# Fitting a helical minibinder to a phenylalanine and its acidic surroundings

A phenylalanine on a β-strand lay at the middle of this binding site, with loops and helices bearing acidic side chains nearby. The target was an SRPBCC domain-containing protein from Gammaproteobacteria, and the binder was a 90-residue miniprotein. All structures and binding outcomes described here were computed, and none was measured.

Target sequence: MEFFAEIQNVDLDADGLKHLLKIENLASLCDSISTVVSHGEDGGVMFCIWGEFEVRRDEIRYGVRFSLPNCPNALAWTVTFDEASKSAVIHCTIDRKEHDEDFVASIREFVDGWSEGILKASRNNT

Starting binder sequence: MNVAEAAELMKRDPEYRRMVEELFRRMLEQKIEVLERLKRRYEAAVAAGNSGGPNSMTEAEYEDHAANIVKKQVKVFLKWVARKGEERLQ

Computed backbone of the complex, before any changes:
């Protein structure tokens, strides 16, 4: 199951997104992530709307991929920069087949919850 | 929709009020579980001696993490309340 959001007018490029999207910054960047209790270079532990999760960070060509290795739904998402549209794209995937509307709604909220934090941080780094 | 507008809608729209009350109950139950998990992480750090490694957590850090969890929950709740209220007016 896949979810997309696009954040227009991001005043960063792909390298800028990689610098911004570090595990220690996740709580300030996403409304659904509450606090990061442990972080290292490529891994950490966060509390979010669904509970406590380990999180992994991997750089990819145009951004960053995050994954929750302990998540039973294999939640993962990327934040990538699209140079043509000057936008950041959130792409989220889960394994779960869906009949639970509340859970699907929570994933939609998670994906939509990056725009305020990313836009605010992009302006502060110009 | 601001908080005052949402409060007025709750007075005149019983279905909206019921939706807000139900969401609040569910979010409270979830948050109790999350805070208990954080507390167990803190207790484990104390039992391990809190030696400053990646799994350490001082009392001040624990309190700040708990406050952040509550603060974010309030923000998420208010955003949901505003969105649902706007949908009710459509």
């Amino acid at each position: 199951m896949e979810f997309f959001a696009e954040i227009q007018n991001v005043d960063l490029d792909a390298d800028g997104l990689k610098h911004l999207l570090k595990i220690e910054n996740l709580a300030s960047l996403c409304d659904s992530i509450s606090t990061v209790v442990s972080h290292g270079e490529d891994g950490g532990v966060m509390f979010c709307i669904w509970g406590e999760f380990e999180v992994r960070r991997d750089e990819i060509r145009y951004g960053v991929r995050f994954s929750l290795p302990n998540c039973p739904n294999a939640l993962a998402w990327t934040v990538t920069f699209d140079e043509a549209s000057k936008s950041a794209v959130i792409h989220c995937t889960i394994d779960r087949k869906e009949h639970d509307e509340d859970f699907v709604a929570s994933i939609r909220e998670f994906v939509d919850g990056w725009s305020e934090g990313i836009l605010k941080a992009s302006r502060n780094n110009t | 929709m601001n908080v005052a507008e949402a409060a007025e809608l709750m007075k005149r729209d019983p279905e909206y009020r019921r939706m807000v009350e139900e969401l609040f109950r569910r979010m409270l139950e979830q948050k109790i579980e999350v805070l208990e998990r954080l507390k167990r992480r803190y207790e484990a750090a104390v039992a391990a001696g809190n030696s400053g490694g990646p799994n350490s957590m001082t009392e001040a850090e624990y309190e700040d993490h708990a406050a952040n969890i509550v603060k974010k929950q309030v923000k998420v709740f208010l955003k949901w309340v505003a969105r649902k209220g706007e949908e009710r007016l459509q």

In the starting model, binder residues Val34, Arg37 and Leu38 on helix 2 and Ile69 on helix 3 surrounded that phenylalanine, Phe47. Each design made one substitution in the best design so far and was compared with it. Substitutions were carried forward only where stated.

## Helix 2 beside target Phe47

The substitution p.Val34Asn was predicted to boost binding greatly. Valine had simply rested against target Phe47. Asparagine kept that contact, reached target Gly51 and formed a hydrogen bond with the backbone of target Cys48. Elsewhere, binder Arg26 gained a salt bridge to target Asp100, while binder Gln30 and Val76 settled against target Trp50 and Ile49, respectively. A short amide probably suited this spot because it could satisfy a backbone polar group, which valine cannot do. Asn34 was carried forward.

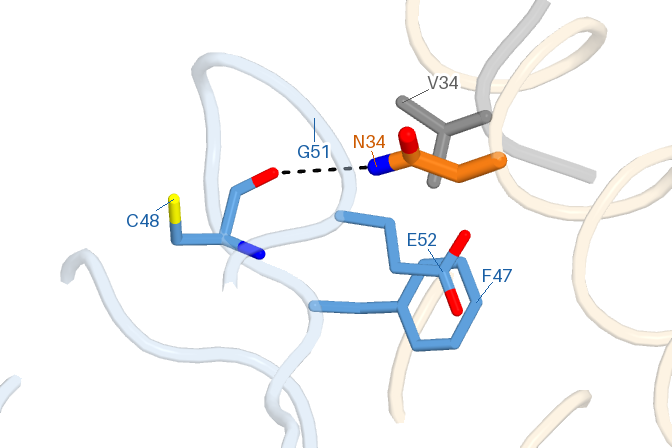
The site of p.Val34Asn, with the old side chain in gray, the new one in orange, and target Phe47, Cys48, Gly51 and Glu52 in blue. These views use one predicted model apiece and draw its polar contacts as dashes; the text counts only contacts that most of the models share.

Lengthening that side chain with p.Asn34Gln made predicted binding weaker. Glutamine still touched target Phe47 and Gly51, but the hydrogen bond to Cys48 disappeared, as did the contact between binder Gln30 and target Trp50. The extra methylene group seems to have carried the amide out of bonding position.

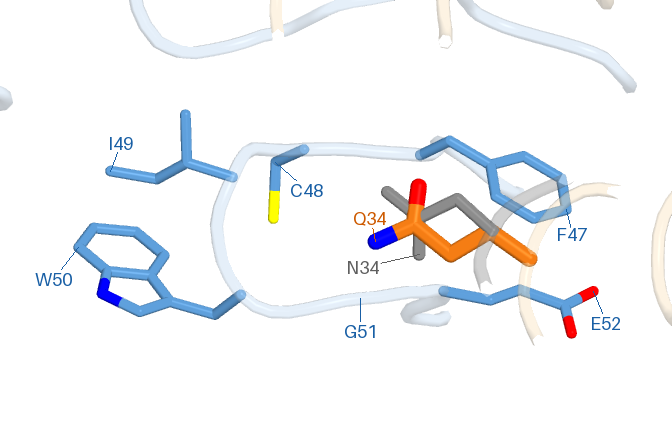
The substitution p.Asn34Gln beside the target segment from Phe47 to Glu52.

## Helix 3 along the target's loop and strand

With p.Lys75Arg, predicted binding was about the same. Lysine had formed salt bridges with target Asp31 and Glu116, whereas arginine only grazed Asp31. Those bridges apparently contributed little, as is common for surface charges that water can solvate well.

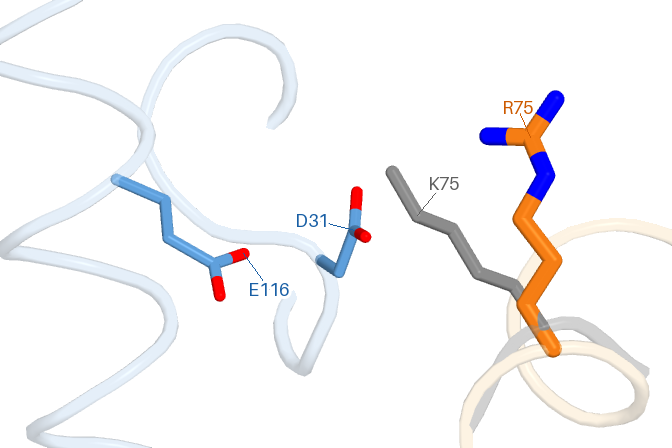
The substitution p.Lys75Arg with target Asp31 and Glu116.

Earlier in the same helix, p.His65Phe was predicted to weaken binding severely. Histidine had hydrogen-bonded to target Thr35 and lain against both Thr35 and Val37. With phenylalanine, the binder could not be placed reliably on the target. A somewhat larger ring with no polar atoms was plausibly a poor partner for the threonine.

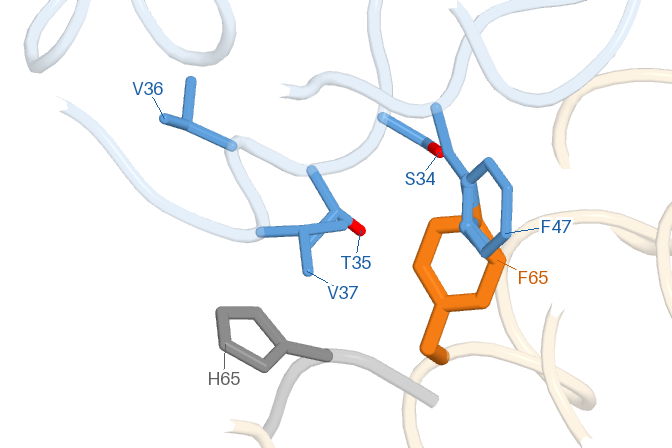
A close view of p.His65Phe with target Ser34 to Val37 and Phe47.

At the same position, p.His65Asn left predicted binding essentially unchanged. Asparagine preserved the hydrogen bond and packing with target Thr35, although it no longer reached Val37. Taken together, the two designs suggested that hydrogen bonding mattered more here than having a ring.

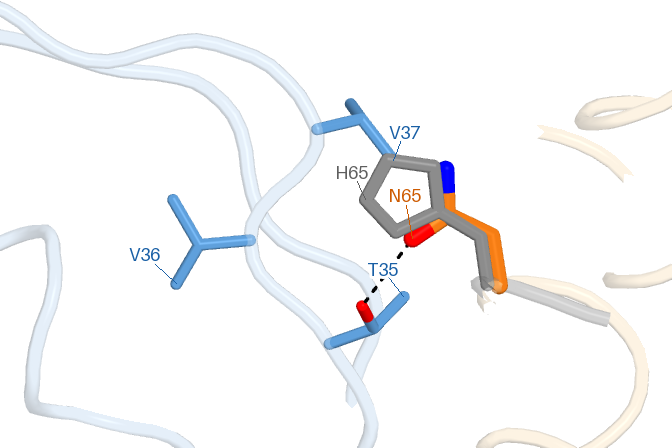
The substitution p.His65Asn next to target Thr35, Val36 and Val37.

## The patch around target Phe47 and Ile49

One turn along helix 3, p.Ile69Met was predicted to diminish binding. Methionine touched target Thr35 and Phe47, just as isoleucine had, while binder Arg26 lost its salt bridge to target Asp100. The local contacts did not explain the decline, though a flexible chain may have filled the space less snugly than a branched one.

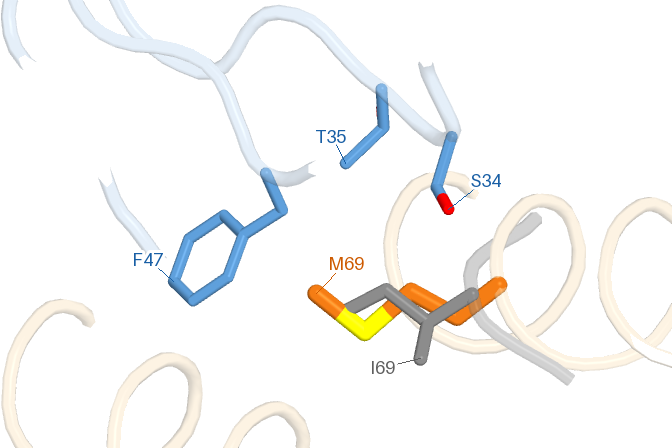
The substitution p.Ile69Met with target Ser34, Thr35 and Phe47.

The design carrying p.Gln73Met, also on helix 3, had far weaker predicted binding. Glutamine had made only glancing contact with target Ile49, yet the methionine variant yielded no trustworthy model of the complex. So light a contact did not account for so large an effect.

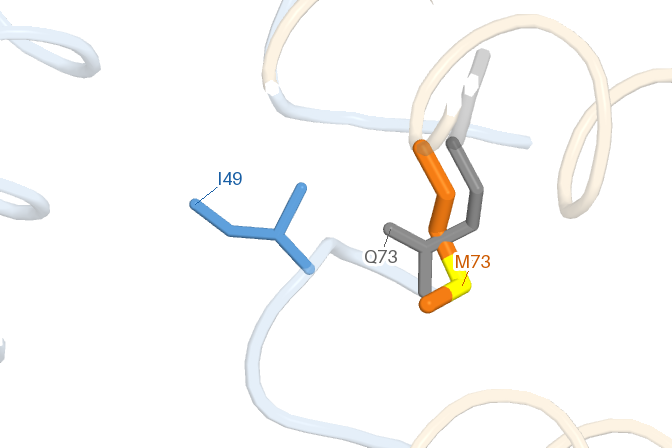
An overlay showing p.Gln73Met near target Ile49.

On helix 2, p.Leu38Lys was predicted to weaken binding greatly. Leucine had packed against target Phe47. The lysine variant adopted a different pose, in which the new side chain formed a salt bridge with target Glu109. Burying a charge beside the phenylalanine was probably too costly, and a salt bridge in another arrangement did not make up for it.

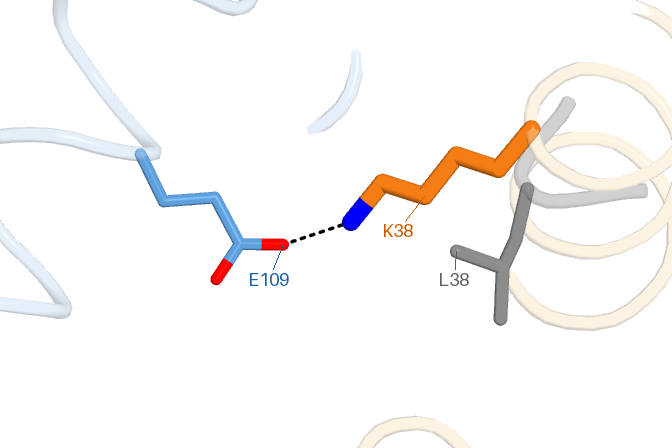
An overlay showing p.Leu38Lys with target Glu109.

Back on helix 3, p.Ile69Tyr gave weaker predicted binding. Tyrosine stayed against target Phe47 but touched Ser34 in place of Thr35. Binder Asn55 and Gln73 gained hydrogen bonds to target Ser38 and Ser34, respectively, and binder Lys79 paired with target Glu109. However, binder Asn34 lost its bond to the Cys48 backbone, and binder Arg26 and Gln30 parted from target Asp100 and Trp50. The ring appears to have shifted the interface, trading useful contacts for less valuable ones.

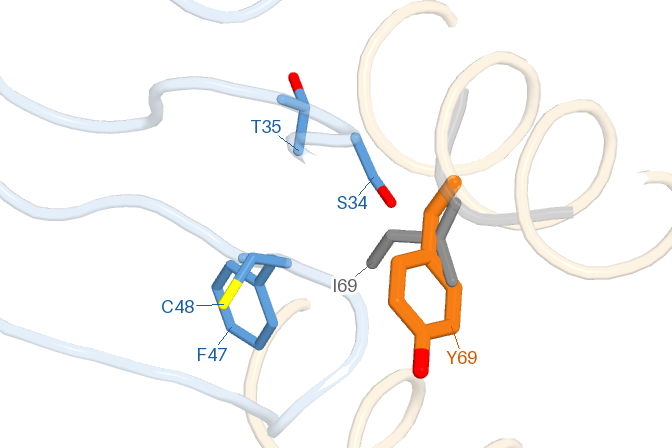
The substitution p.Ile69Tyr among target Ser34, Thr35, Phe47 and Cys48.

## The C-terminal part of helix 3

The substitution p.Arg83His made little difference to predicted binding. Arginine had formed salt bridges with Glu109 and Asp112 on a target helix, while histidine found no lasting partner. Binder Gln73 gained a hydrogen bond to the backbone of target Cys48, and binder Glu87 came near the similarly charged target Glu101. Either these changes balanced out or the original bridges were worth little.

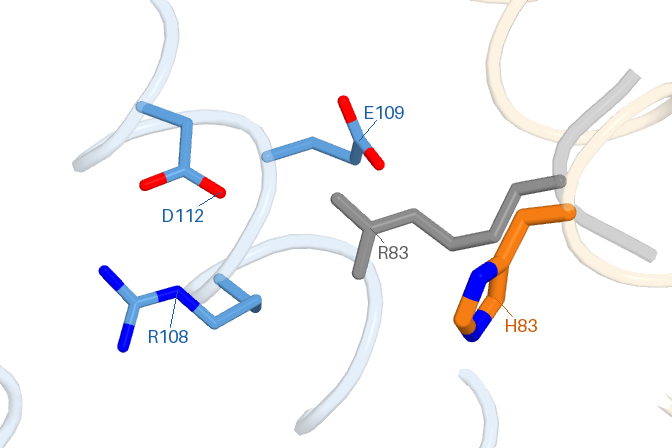
A close view of p.Arg83His with target Arg108, Glu109 and Asp112.

## The side chains flanking target Phe47

With p.Leu38Tyr, predicted binding was much weaker. Leucine had sat against target Phe47, but no dependable arrangement of the two proteins emerged with tyrosine. Alongside the lysine result, this suggested a space suited to a nonpolar side chain of moderate size.

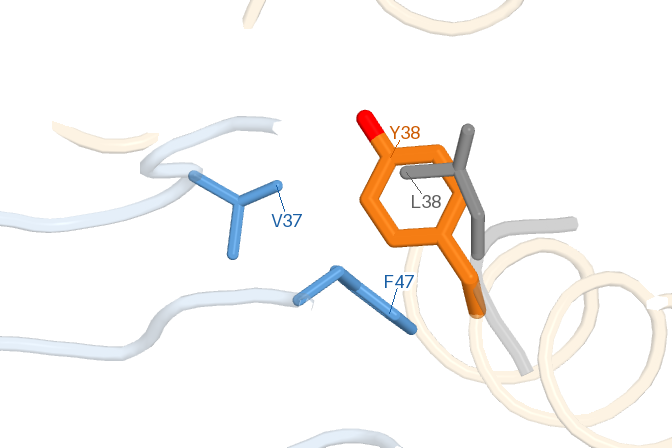
An overlay showing p.Leu38Tyr with target Val37 and Phe47.

On the neighbouring helix, p.Ile69Trp was predicted to diminish binding sharply. Isoleucine had fitted against target Thr35 and Phe47, whereas the tryptophan variant's placement on the target was uncertain. The broad indole ring was probably too bulky for that gap.

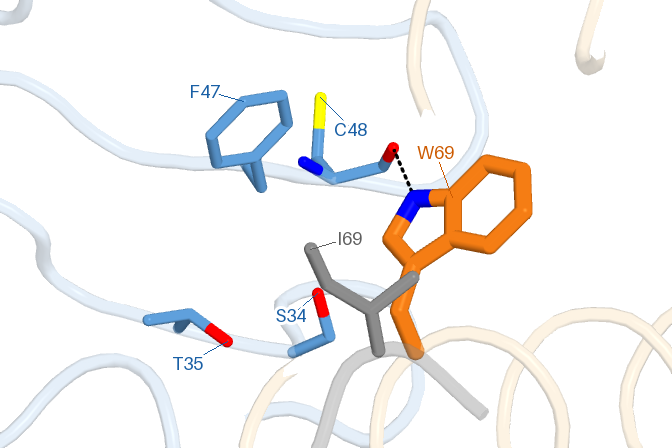
The substitution p.Ile69Trp with target Ser34, Thr35, Phe47 and Cys48.

Exchanging isomers with p.Ile69Leu also made predicted binding far weaker. Leucine retained the contact with target Phe47 but lost Thr35. Size alone could not explain this, since the two side chains contain the same atoms. Methionine, tyrosine, tryptophan and leucine all fell short, which pointed to isoleucine's particular shape, with its branch close to the backbone.

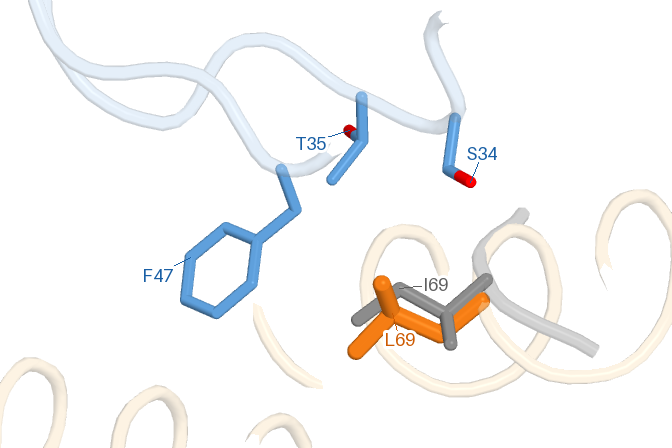
The substitution p.Ile69Leu beside target Ser34, Thr35 and Phe47.

## The loop between binder helices 2 and 3

In this loop, p.Pro54Lys left predicted binding about level. The proline's backbone had hydrogen-bonded to target Ser38, while lysine made no persistent contact with the target. Binder Arg26 also lost its bridge to target Asp100. Neither interaction therefore appeared essential by itself.

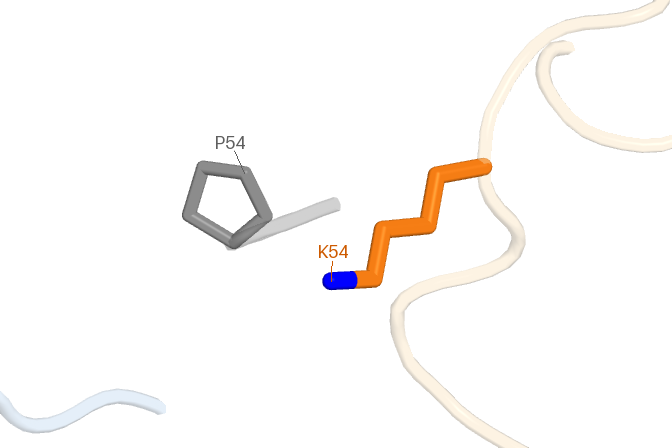
An overlay showing p.Pro54Lys, with no target residue near enough to be drawn.

## The acidic surface around target Asp102

The charge reversal p.Glu22Arg, on helix 2, was predicted to strengthen binding. Glutamate had lacked a stable partner on the target, whereas arginine formed a salt bridge with target Asp102. The gain likely came from presenting a positive charge to an acidic surface in place of a negative one. Arg22 joined Asn34 in the best design so far.

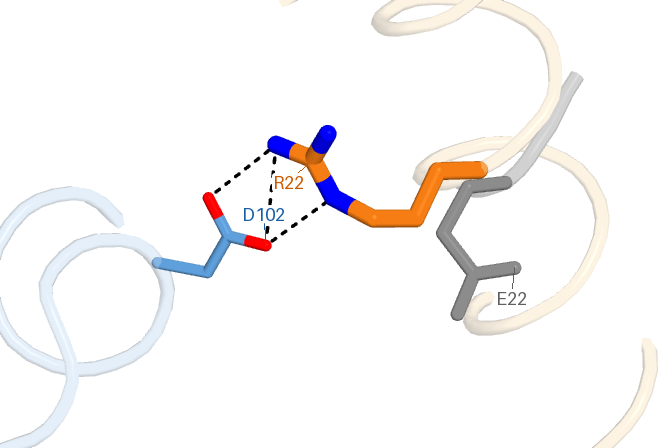
The substitution p.Glu22Arg with target Asp102.

With p.Trp80Ile, on helix 3, predicted binding was stronger. Tryptophan had spread across target Asp102, Ala105, Ser106 and Glu109, while isoleucine touched only Ser106 and Glu109. The lost contacts did not themselves explain the gain, but a compact side chain may have sat more comfortably against this largely polar helix. Ile80 was carried forward with Arg22 and Asn34.

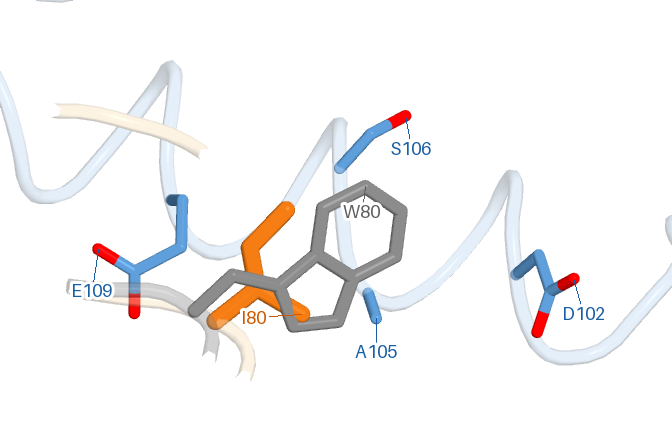
A close view of p.Trp80Ile with target Asp102, Ala105, Ser106 and Glu109.

On helix 2, p.Arg26Lys had no appreciable effect on predicted binding. Lysine reproduced arginine's salt bridges to target Asp100 and Asp102, along with its packing against Asp102. Either positively charged group seemed adequate here.

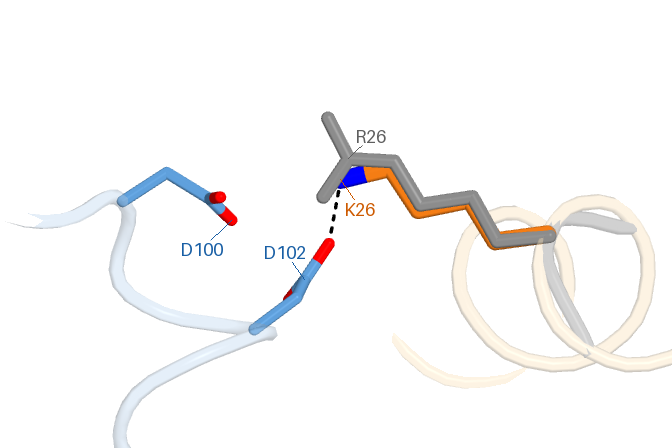
The substitution p.Arg26Lys beside target Asp100 and Asp102.

One turn away, p.Arg22Tyr was predicted to weaken binding. Tyrosine still lay against target Asp102 but could not form a salt bridge, and binder Arg26 lost its own bridge to that aspartate. Binder Leu23 gained contact with Asp102, and binder Gln73 hydrogen-bonded to the backbone of target Ile49, but these did not compensate. This supported the inference that charge was arginine's main contribution at position 22.

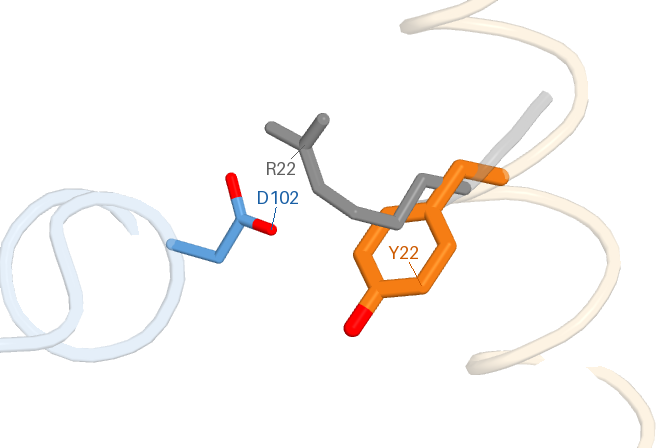
The substitution p.Arg22Tyr with target Asp102.

## The target loop at Ile49 and Trp50

After p.Gln30Tyr, on helix 2, predicted binding stayed much the same. Glutamine had rested on target Trp50, and tyrosine extended that contact to Ile49. Binder Gln73 gained a hydrogen bond to the Ile49 backbone, and binder Lys79 formed a salt bridge with target Glu109. Why these additions brought no clear benefit was not evident from the contacts, and Gln30 was retained.

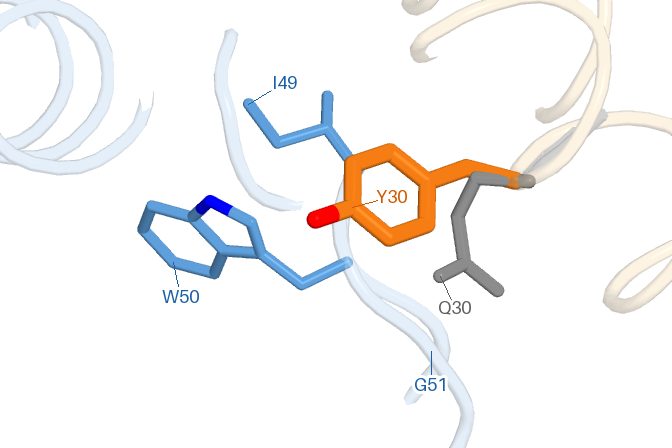
The substitution p.Gln30Tyr with target Ile49, Trp50 and Gly51.

## The interface as a whole

The best design overall combined p.Glu22Arg, p.Val34Asn and p.Trp80Ile. Its predicted binding was far stronger than that of the starting design, and its interface was modelled with confidence.

Final binder sequence: MNVAEAAELMKRDPEYRRMVERLFRRMLEQKIENLERLKRRYEAAVAAGNSGGPNSMTEAEYEDHAANIVKKQVKVFLKIVARKGEERLQ

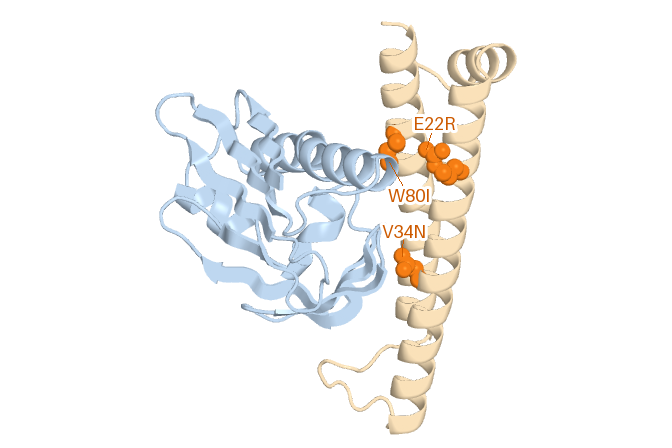
The whole final complex, with the target in pale blue, the binder in pale orange and the side chains that differ from the start as orange spheres.

Around target Phe47, the predictions favored closely fitted aliphatic side chains, namely leucine at binder position 38 and isoleucine at 69. Beside them, they favored well-placed polar groups: asparagine at 34 for the backbone of target Cys48, and histidine or asparagine at 65 for target Thr35. Facing the acidic surface, they favored arginine at binder position 22, accepted arginine or lysine at 26, and preferred isoleucine to tryptophan at 80. Binder positions 30, 54, 75 and 83 each tolerated the one alternative tried.

The predictions argued against lysine or tyrosine at binder position 38, every tested replacement at 69, a longer amide at 34, phenylalanine at 65, methionine at 73 and loss of the positive charge at 22. Overall, they favored an exact fit around the target's phenylalanine, hydrogen bonds at its edges and positive charge toward target Asp102 over simply adding contacts.